# Shaping a helical minibinder against a lipoprotein

The starting design is a 70-residue minibinder that lays two helices against its target, a lipoprotein (possibly one domain of it).

Target sequence: MKKVAILSALLALTGCAQIDNYNEVVKHPAPAELVGYWQSAGPQSKLVSPEAIASLVVTPAGDTLDCRQWQRVIALPGKLTLRGDDFYNVTQKVEVYSVERDGALLEYAGMMLKRVDRPTAECAEVLAKSPLPTPLP

Starting design: NILIIIRRIRRIVKRIIRRLKQIVMEAYKAYRRAGNNDDEKTALFFDMMMILFYLSDLIDEFFDELEAQQ

The two are predicted to dock like this:
């Protein structure tokens, strides 16, 4: 049953949100519940190192930064967009992931993130070099 | 020209990986939301996919750096 449900979900997703041109993405203002600095609290799975940190920055204007660090920092600016009733982050490499509150956590790109007061030092350096158009206070 | 062909192939591969990431991440979300997650083989599969996608991201960043030097 669960394996059939997963397979069915995979098949249903084949028709979802294909975006081929980042410049054509309509940026949508972020609802207050999505705004902030979001960061993984520890290993996202048994195989992922505790030193691996996934972060998402969401500004009120809908500018984002997907900032991942393990051996090195991989940072991708993006746009929050709304399709139907669902929010998605679209990165500059045109990767599309749903963004959704789940209680106190944010569900993003297969990860559960908690709200934090500030980015990691490494991601903060990226923001200093390439500020988002609408920074967080 | 061989460089043009390599760049075209890389673009195609990146599009395929992009779509695969989206499909796998939505499947993982659906799996997590199903609640009773006692199937270790399925959980291990998603763990391995997350690592492979991170490796793919590292390789893509390496090629981006090479192209920027030209």

Helix 1 runs along the target strand carrying Glu95 and Tyr97, and pairs basic side chains with target Glu100 and Glu107. Helix 2 rests against target Leu47, Trp70 and Ile74, then presents acidic side chains to target Arg72 and Lys93.

Every structure and binding outcome here is predicted by computation, and none has been measured. Each step mutates the incumbent, the best design so far. Residues belong to the binder unless identified as the target's.

## The acidic stretch of helix 2 and the flank of helix 1

Step 1. What does lengthening an acid with Asp57Glu do?

Result: The calculation disfavors it. Asp57 lies near a like charge, target Glu95, and with glutamate the binder cannot be placed reliably. The longer side chain may worsen the repulsion, but there is no dependable structure to check.

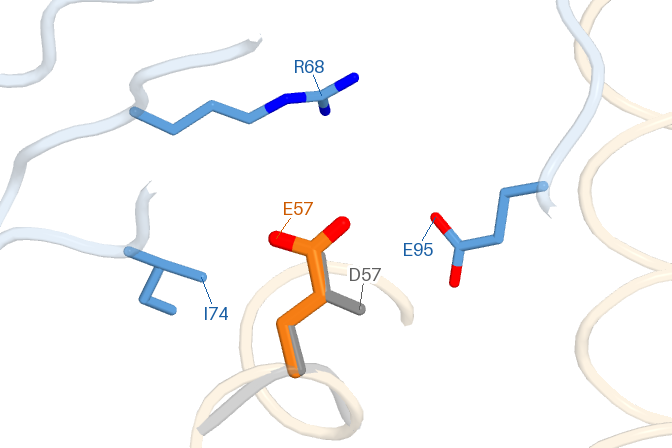
Asp57Glu near target Arg68, Ile74 and Glu95, with the old side chain gray, the new one orange and target residues blue. The close-ups each come from a single predicted structure, whose polar contacts are dashed; the text follows the consensus of the predictions, so the two can differ.

Step 2. How does an aromatic ring fare in Asp60Trp?

Result: It is predicted to destabilize the complex. Asp60 forms a salt bridge with target Lys93, which a bulky, neutral indole cannot reproduce. The mutant has no trustworthy binding arrangement.

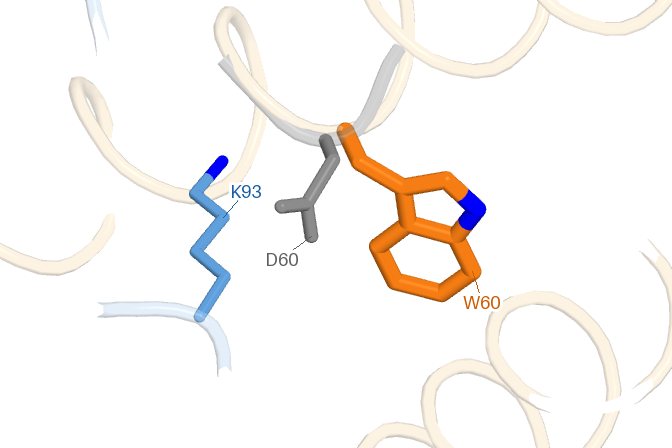
Asp60Trp beside target Lys93.

Step 3. Does moving a branch point with Ile23Leu matter on helix 1?

Result: The calculation is indifferent, so the incumbent stays. Ile23 rests on target Leu10, whereas leucine only grazes target Thr14. Arg18 and Arg19 gain salt bridges to target Asp20, perhaps offsetting the lost packing.

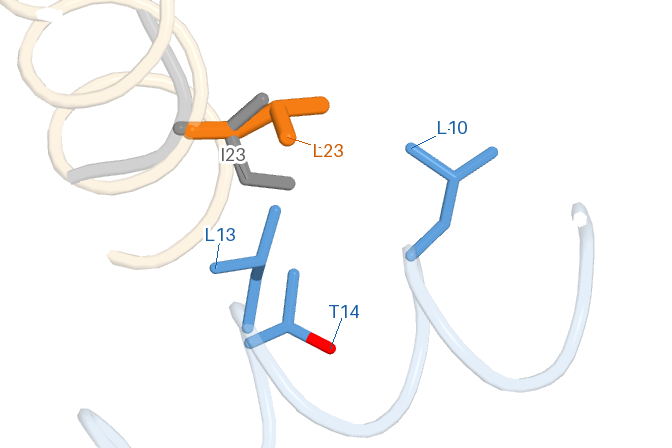
Ile23Leu with target Leu10, Leu13 and Thr14.

Step 4. What follows from exchanging bases in Arg33Lys?

Result: Predicted stability is about the same. Lysine keeps arginine's salt bridges to target Glu100 and Glu107, suggesting that either positive group suits this acidic patch.

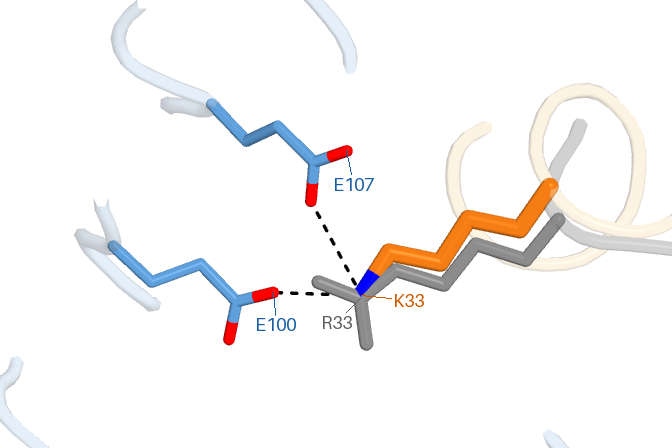
Arg33Lys facing target Glu100 and Glu107.

Step 5. What happens when Leu58Arg adds a charge to helix 2?

Result: This mutation is disfavored by the calculation. Leu58 lies against target Arg72 and Ile74, while the arginine variant finds no convincing placement. A positive charge beside target Arg72 is a plausible cause.

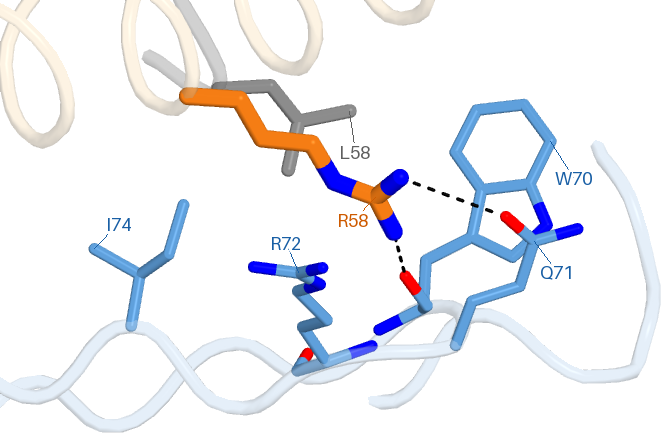
Leu58Arg among target Trp70, Gln71, Arg72 and Ile74.

Step 6. Does the extra methylene of Asp64Glu change the prediction?

Result: It makes little difference. Both acids form a salt bridge with target Lys93, so this position, late in helix 2, seems to tolerate either length.

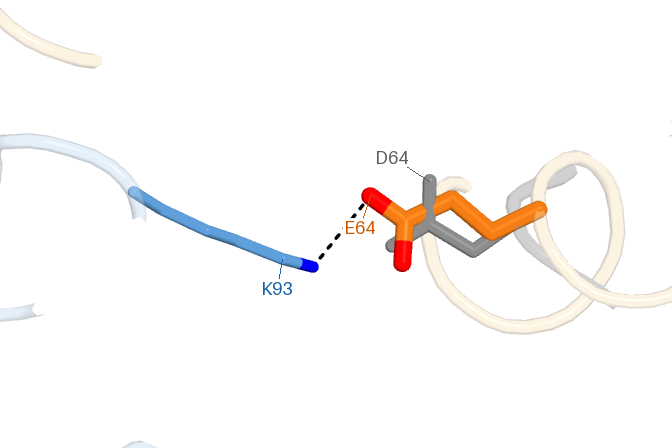
Asp64Glu next to target Lys93.

Step 7. How does Arg19Tyr fare near the target's N-terminal segment?

Result: The calculation has no clear preference. Arg19 hydrogen-bonds to the backbone of target Leu13 and touches target Thr14. Tyrosine moves both kinds of contact to target Ala17, apparently an even trade.

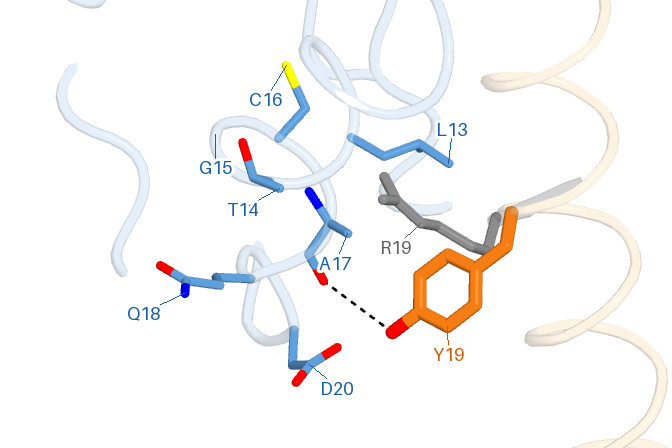
Arg19Tyr alongside target Leu13 through Gln18 and Asp20.

## The ends of helix 2

Step 8. What does a small hydrophobic residue do in Asp60Val?

Result: The complex is predicted to be destabilized. Valine cannot form the salt bridge to target Lys93, and the binder's placement becomes uncertain. Since small valine and large tryptophan behave alike, lost charge is a likelier explanation than bulk.

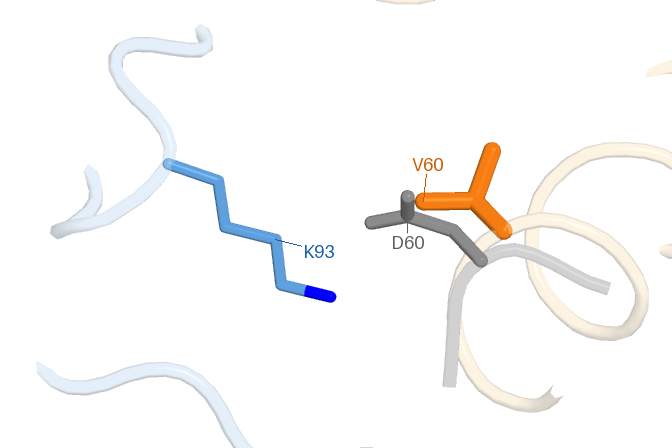
Asp60Val beside target Lys93.

Step 9. Does shortening an acid with Glu40Asp matter?

Result: The prediction hardly moves. Either side chain only brushes target Lys46, so this position near the start of helix 2 probably contributes little.

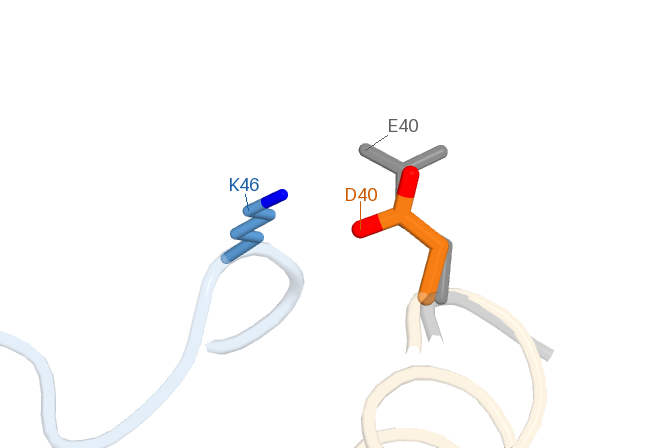
Glu40Asp near target Lys46.

Step 10. What comes of reversing a charge with Asp60Arg?

Result: The reversal is disfavored by the calculation. Arginine reaches target Glu95 for a new salt bridge, but it also lies against target Lys93, replacing an attraction with a like-charge pairing. All three replacements thus point to a preference for negative charge at position 60.

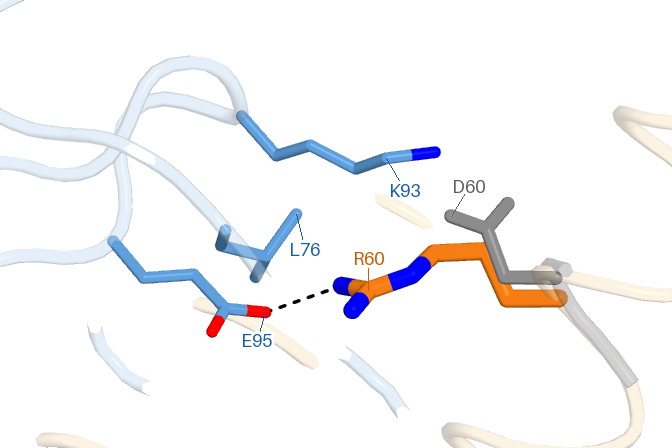
Asp60Arg with target Leu76, Lys93 and Glu95.

Step 11. How does the shorter reach of Glu65Asp play out?

Result: It is neutral in the calculation. Aspartate preserves the salt bridge that glutamate makes with target Arg72. The starting design remains the incumbent.

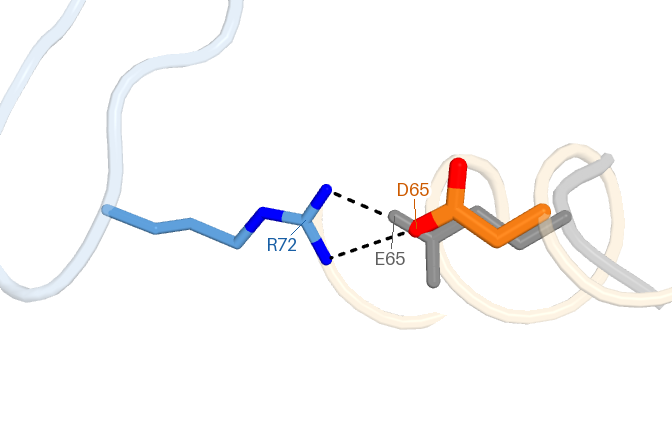
Glu65Asp facing target Arg72.

## The body of each helix

Step 12. What does trimming a side chain with Met25Ala do?

Result: The calculation favors it, and Ala25 enters the incumbent. Alanine touches target Tyr97 and Ala109, as methionine does. Elsewhere, Arg18 gains a salt bridge to target Asp20, and Glu61 gains one to target Arg72. A methyl group may let helix 1 settle more comfortably on this surface than a long, flexible side chain does.

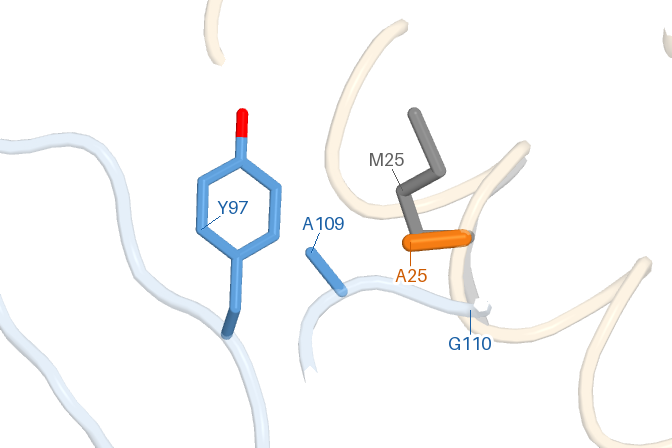
Met25Ala against target Tyr97, Ala109 and Gly110.

Step 13. How does the same trim fare on helix 2, in Met48Ala?

Result: It is predicted to stabilize the complex greatly and is carried forward. Met48 only skims target Leu47, and alanine makes no persistent target contact. The whole binder shifts, however: Tyr28 meets target Met111 and Asp39 meets target Pro43, while Arg19 leaves target Leu13. Local contacts do not explain so large a gain, though removing bulk may permit a better seating.

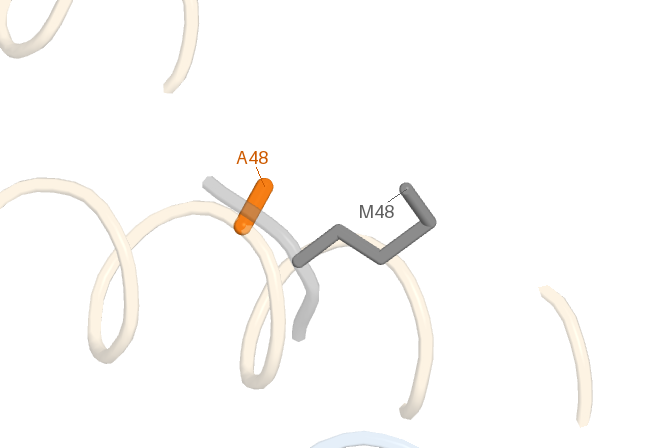
Met48Ala, with the old binder laid onto the new pose and no target residue close enough to draw.

Step 14. In this new seating, what does Phe46Thr do?

Result: Threonine is disfavored by the calculation. The Phe46 ring spans target Ser40, Gln44, Ala52, Ala54 and Met111, of which threonine reaches only Met111. Met50 picks up target Ala54, but this apparently cannot replace the ring's broad coverage.

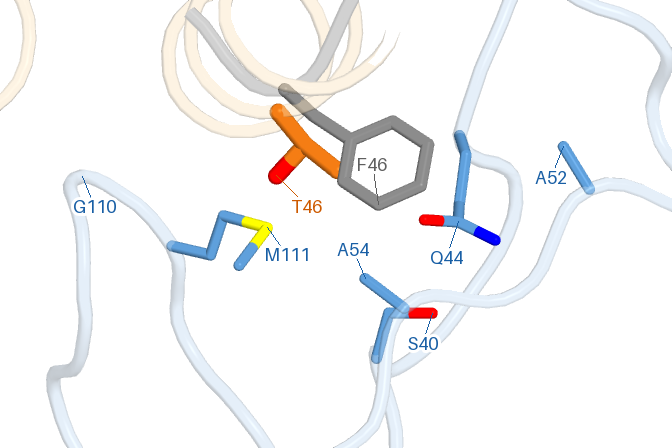
Phe46Thr among target Ser40, Gln44, Ala52, Ala54 and Met111.

Step 15. How does Ile23Leu fare on the present incumbent?

Result: Predicted stability is again essentially unchanged, and Ile23 stays. Isoleucine now scarcely reaches target Leu10, and leucine has no lasting contact. Tyr54 gains hydrogen bonds to the target backbone, without an evident net benefit.

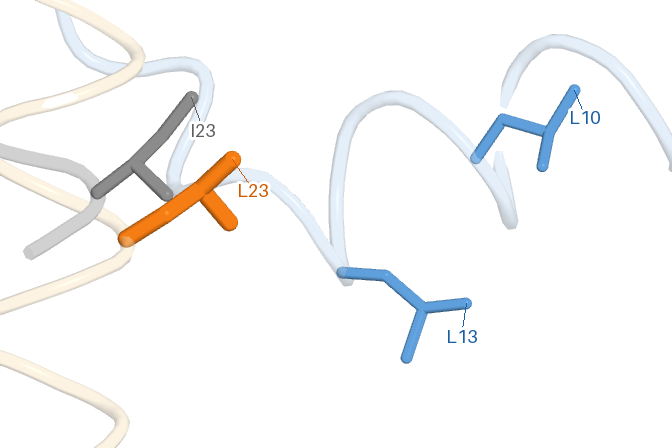
Ile23Leu near target Leu10 and Leu13.

## Around target Arg68, Trp70 and Tyr97

Step 16. What happens when Tyr54Met replaces a ring with a flexible chain?

Result: The mutation is predicted to destabilize the complex. Tyr54 lies along the target loop of Trp70, Gln71 and Arg72, hydrogen-bonding to Gln71. Methionine touches target Trp70, Arg72 and Ile74 but loses that bond. The ring, the hydrogen bond or both may matter.

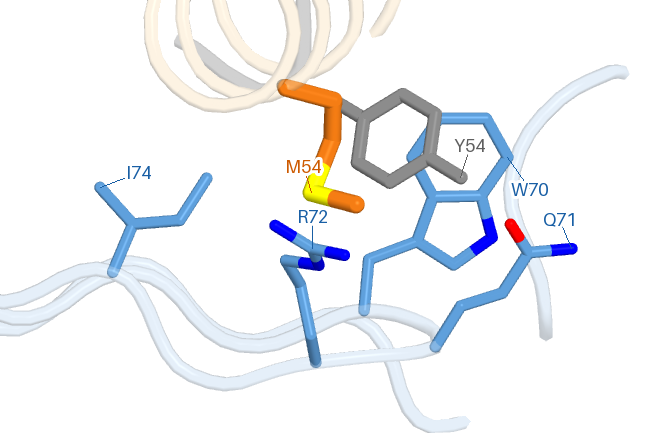
Tyr54Met with target Trp70, Gln71, Arg72 and Ile74.

Step 17. How does a small polar residue fare in Phe53Thr?

Result: It is favored by the calculation and joins the incumbent. Phe53 contacts target Asp66, Arg68, Leu76 and Tyr97. Threonine hydrogen-bonds to target Arg68 and nestles against it and target Ile74, while Met49 gains contact with target Arg68 and Met111. This partly charged site seems to suit a compact hydroxyl-bearing residue better than a large nonpolar ring.

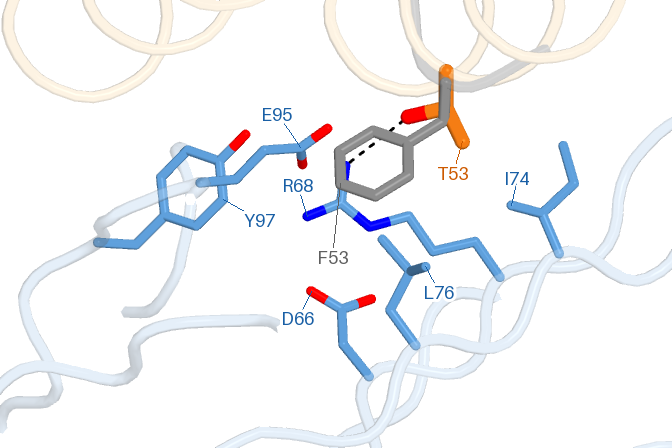
Phe53Thr amid target Asp66, Arg68, Ile74, Leu76 and Tyr97.

Step 18. What does the added branching of Ala25Val do?

Result: The calculation rates the two about equally, so Ala25 remains. Valine retains alanine's contacts with target Tyr97 and Ala109. Taken with step 12, this suggests that the site accepts short nonpolar residues more readily than methionine.

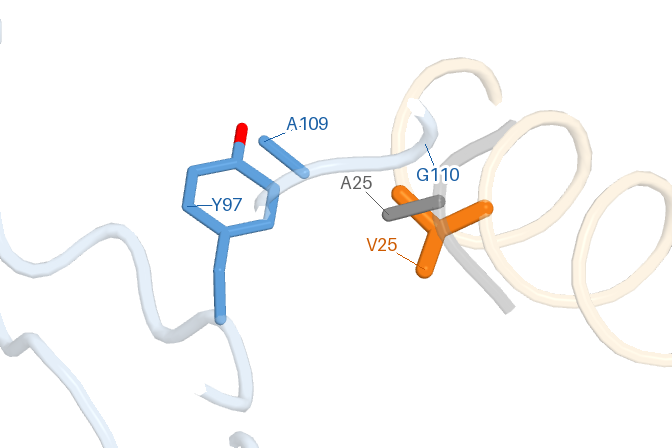
Ala25Val against target Tyr97, Ala109 and Gly110.

Step 19. What follows when Thr53Ile replaces a hydroxyl with an ethyl group?

Result: The calculation disfavors the change, and Thr53 stays. Isoleucine still touches target Arg68 and Ile74 but loses the hydrogen bond, and Met49 loses contact with target Arg68 and Tyr97. Both nonpolar residues trail threonine, which suggests a role for its hydroxyl, although its smaller size may also help.

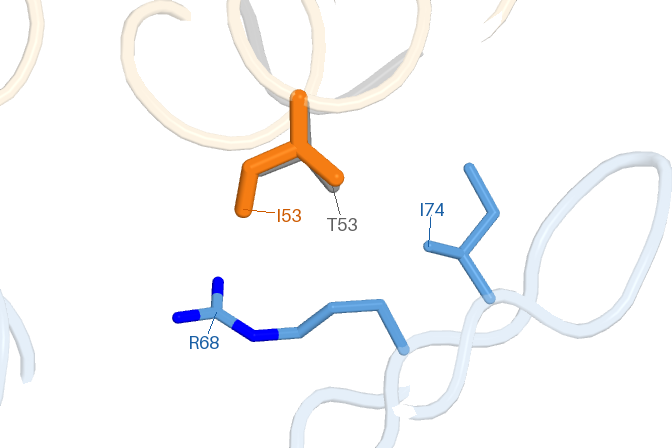
Thr53Ile beside target Arg68 and Ile74.

## The whole interface

The best design overall is Met25Ala+Met48Ala+Phe53Thr. The calculation favors it over the start by a wide margin and models its interface with confidence.

Final design: NILIIIRRIRRIVKRIIRRLKQIVAEAYKAYRRAGNNDDEKTALFFDAMMILTYLSDLIDEFFDELEAQQ

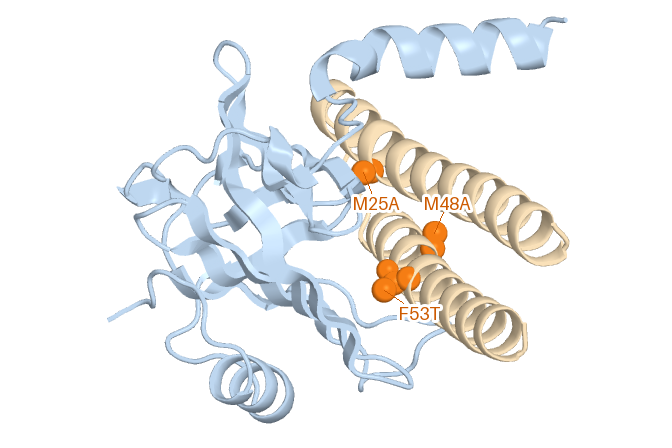
The final complex, with the target pale blue, the binder pale orange and the side chains of Met25Ala+Met48Ala+Phe53Thr as orange spheres.

The predictions favor a binder that keeps aromatic side chains at positions 46 and 54, covering the patch around target Met111 and the loop around target Trp70. They favor compact residues elsewhere: alanine or valine at 25 against target Tyr97 and Ala109, threonine at 53 to hydrogen-bond with target Arg68, and alanine at 48, which appears to act through the binder's overall seating. Tyr28, Asp47 and Met49 also line the modelled interface, although no step tests them.

Around this center, the predictions favor complementary charges, most clearly aspartate at 60 opposite target Lys93. Either arginine or lysine serves at 33 near target Glu100, and aspartate is preferred at 57, where it pairs with target Arg72 in the final model. The mutations tried at 19, 23, 40, 64 and 65 make little computed difference.

The changes to avoid, by these predictions, are removing the acid at 60, lengthening it at 57 and placing arginine at 58, all tested before the binder shifts, along with giving up the rings at 46 and 54, or putting methionine at 25 or 48 or a larger nonpolar residue at 53.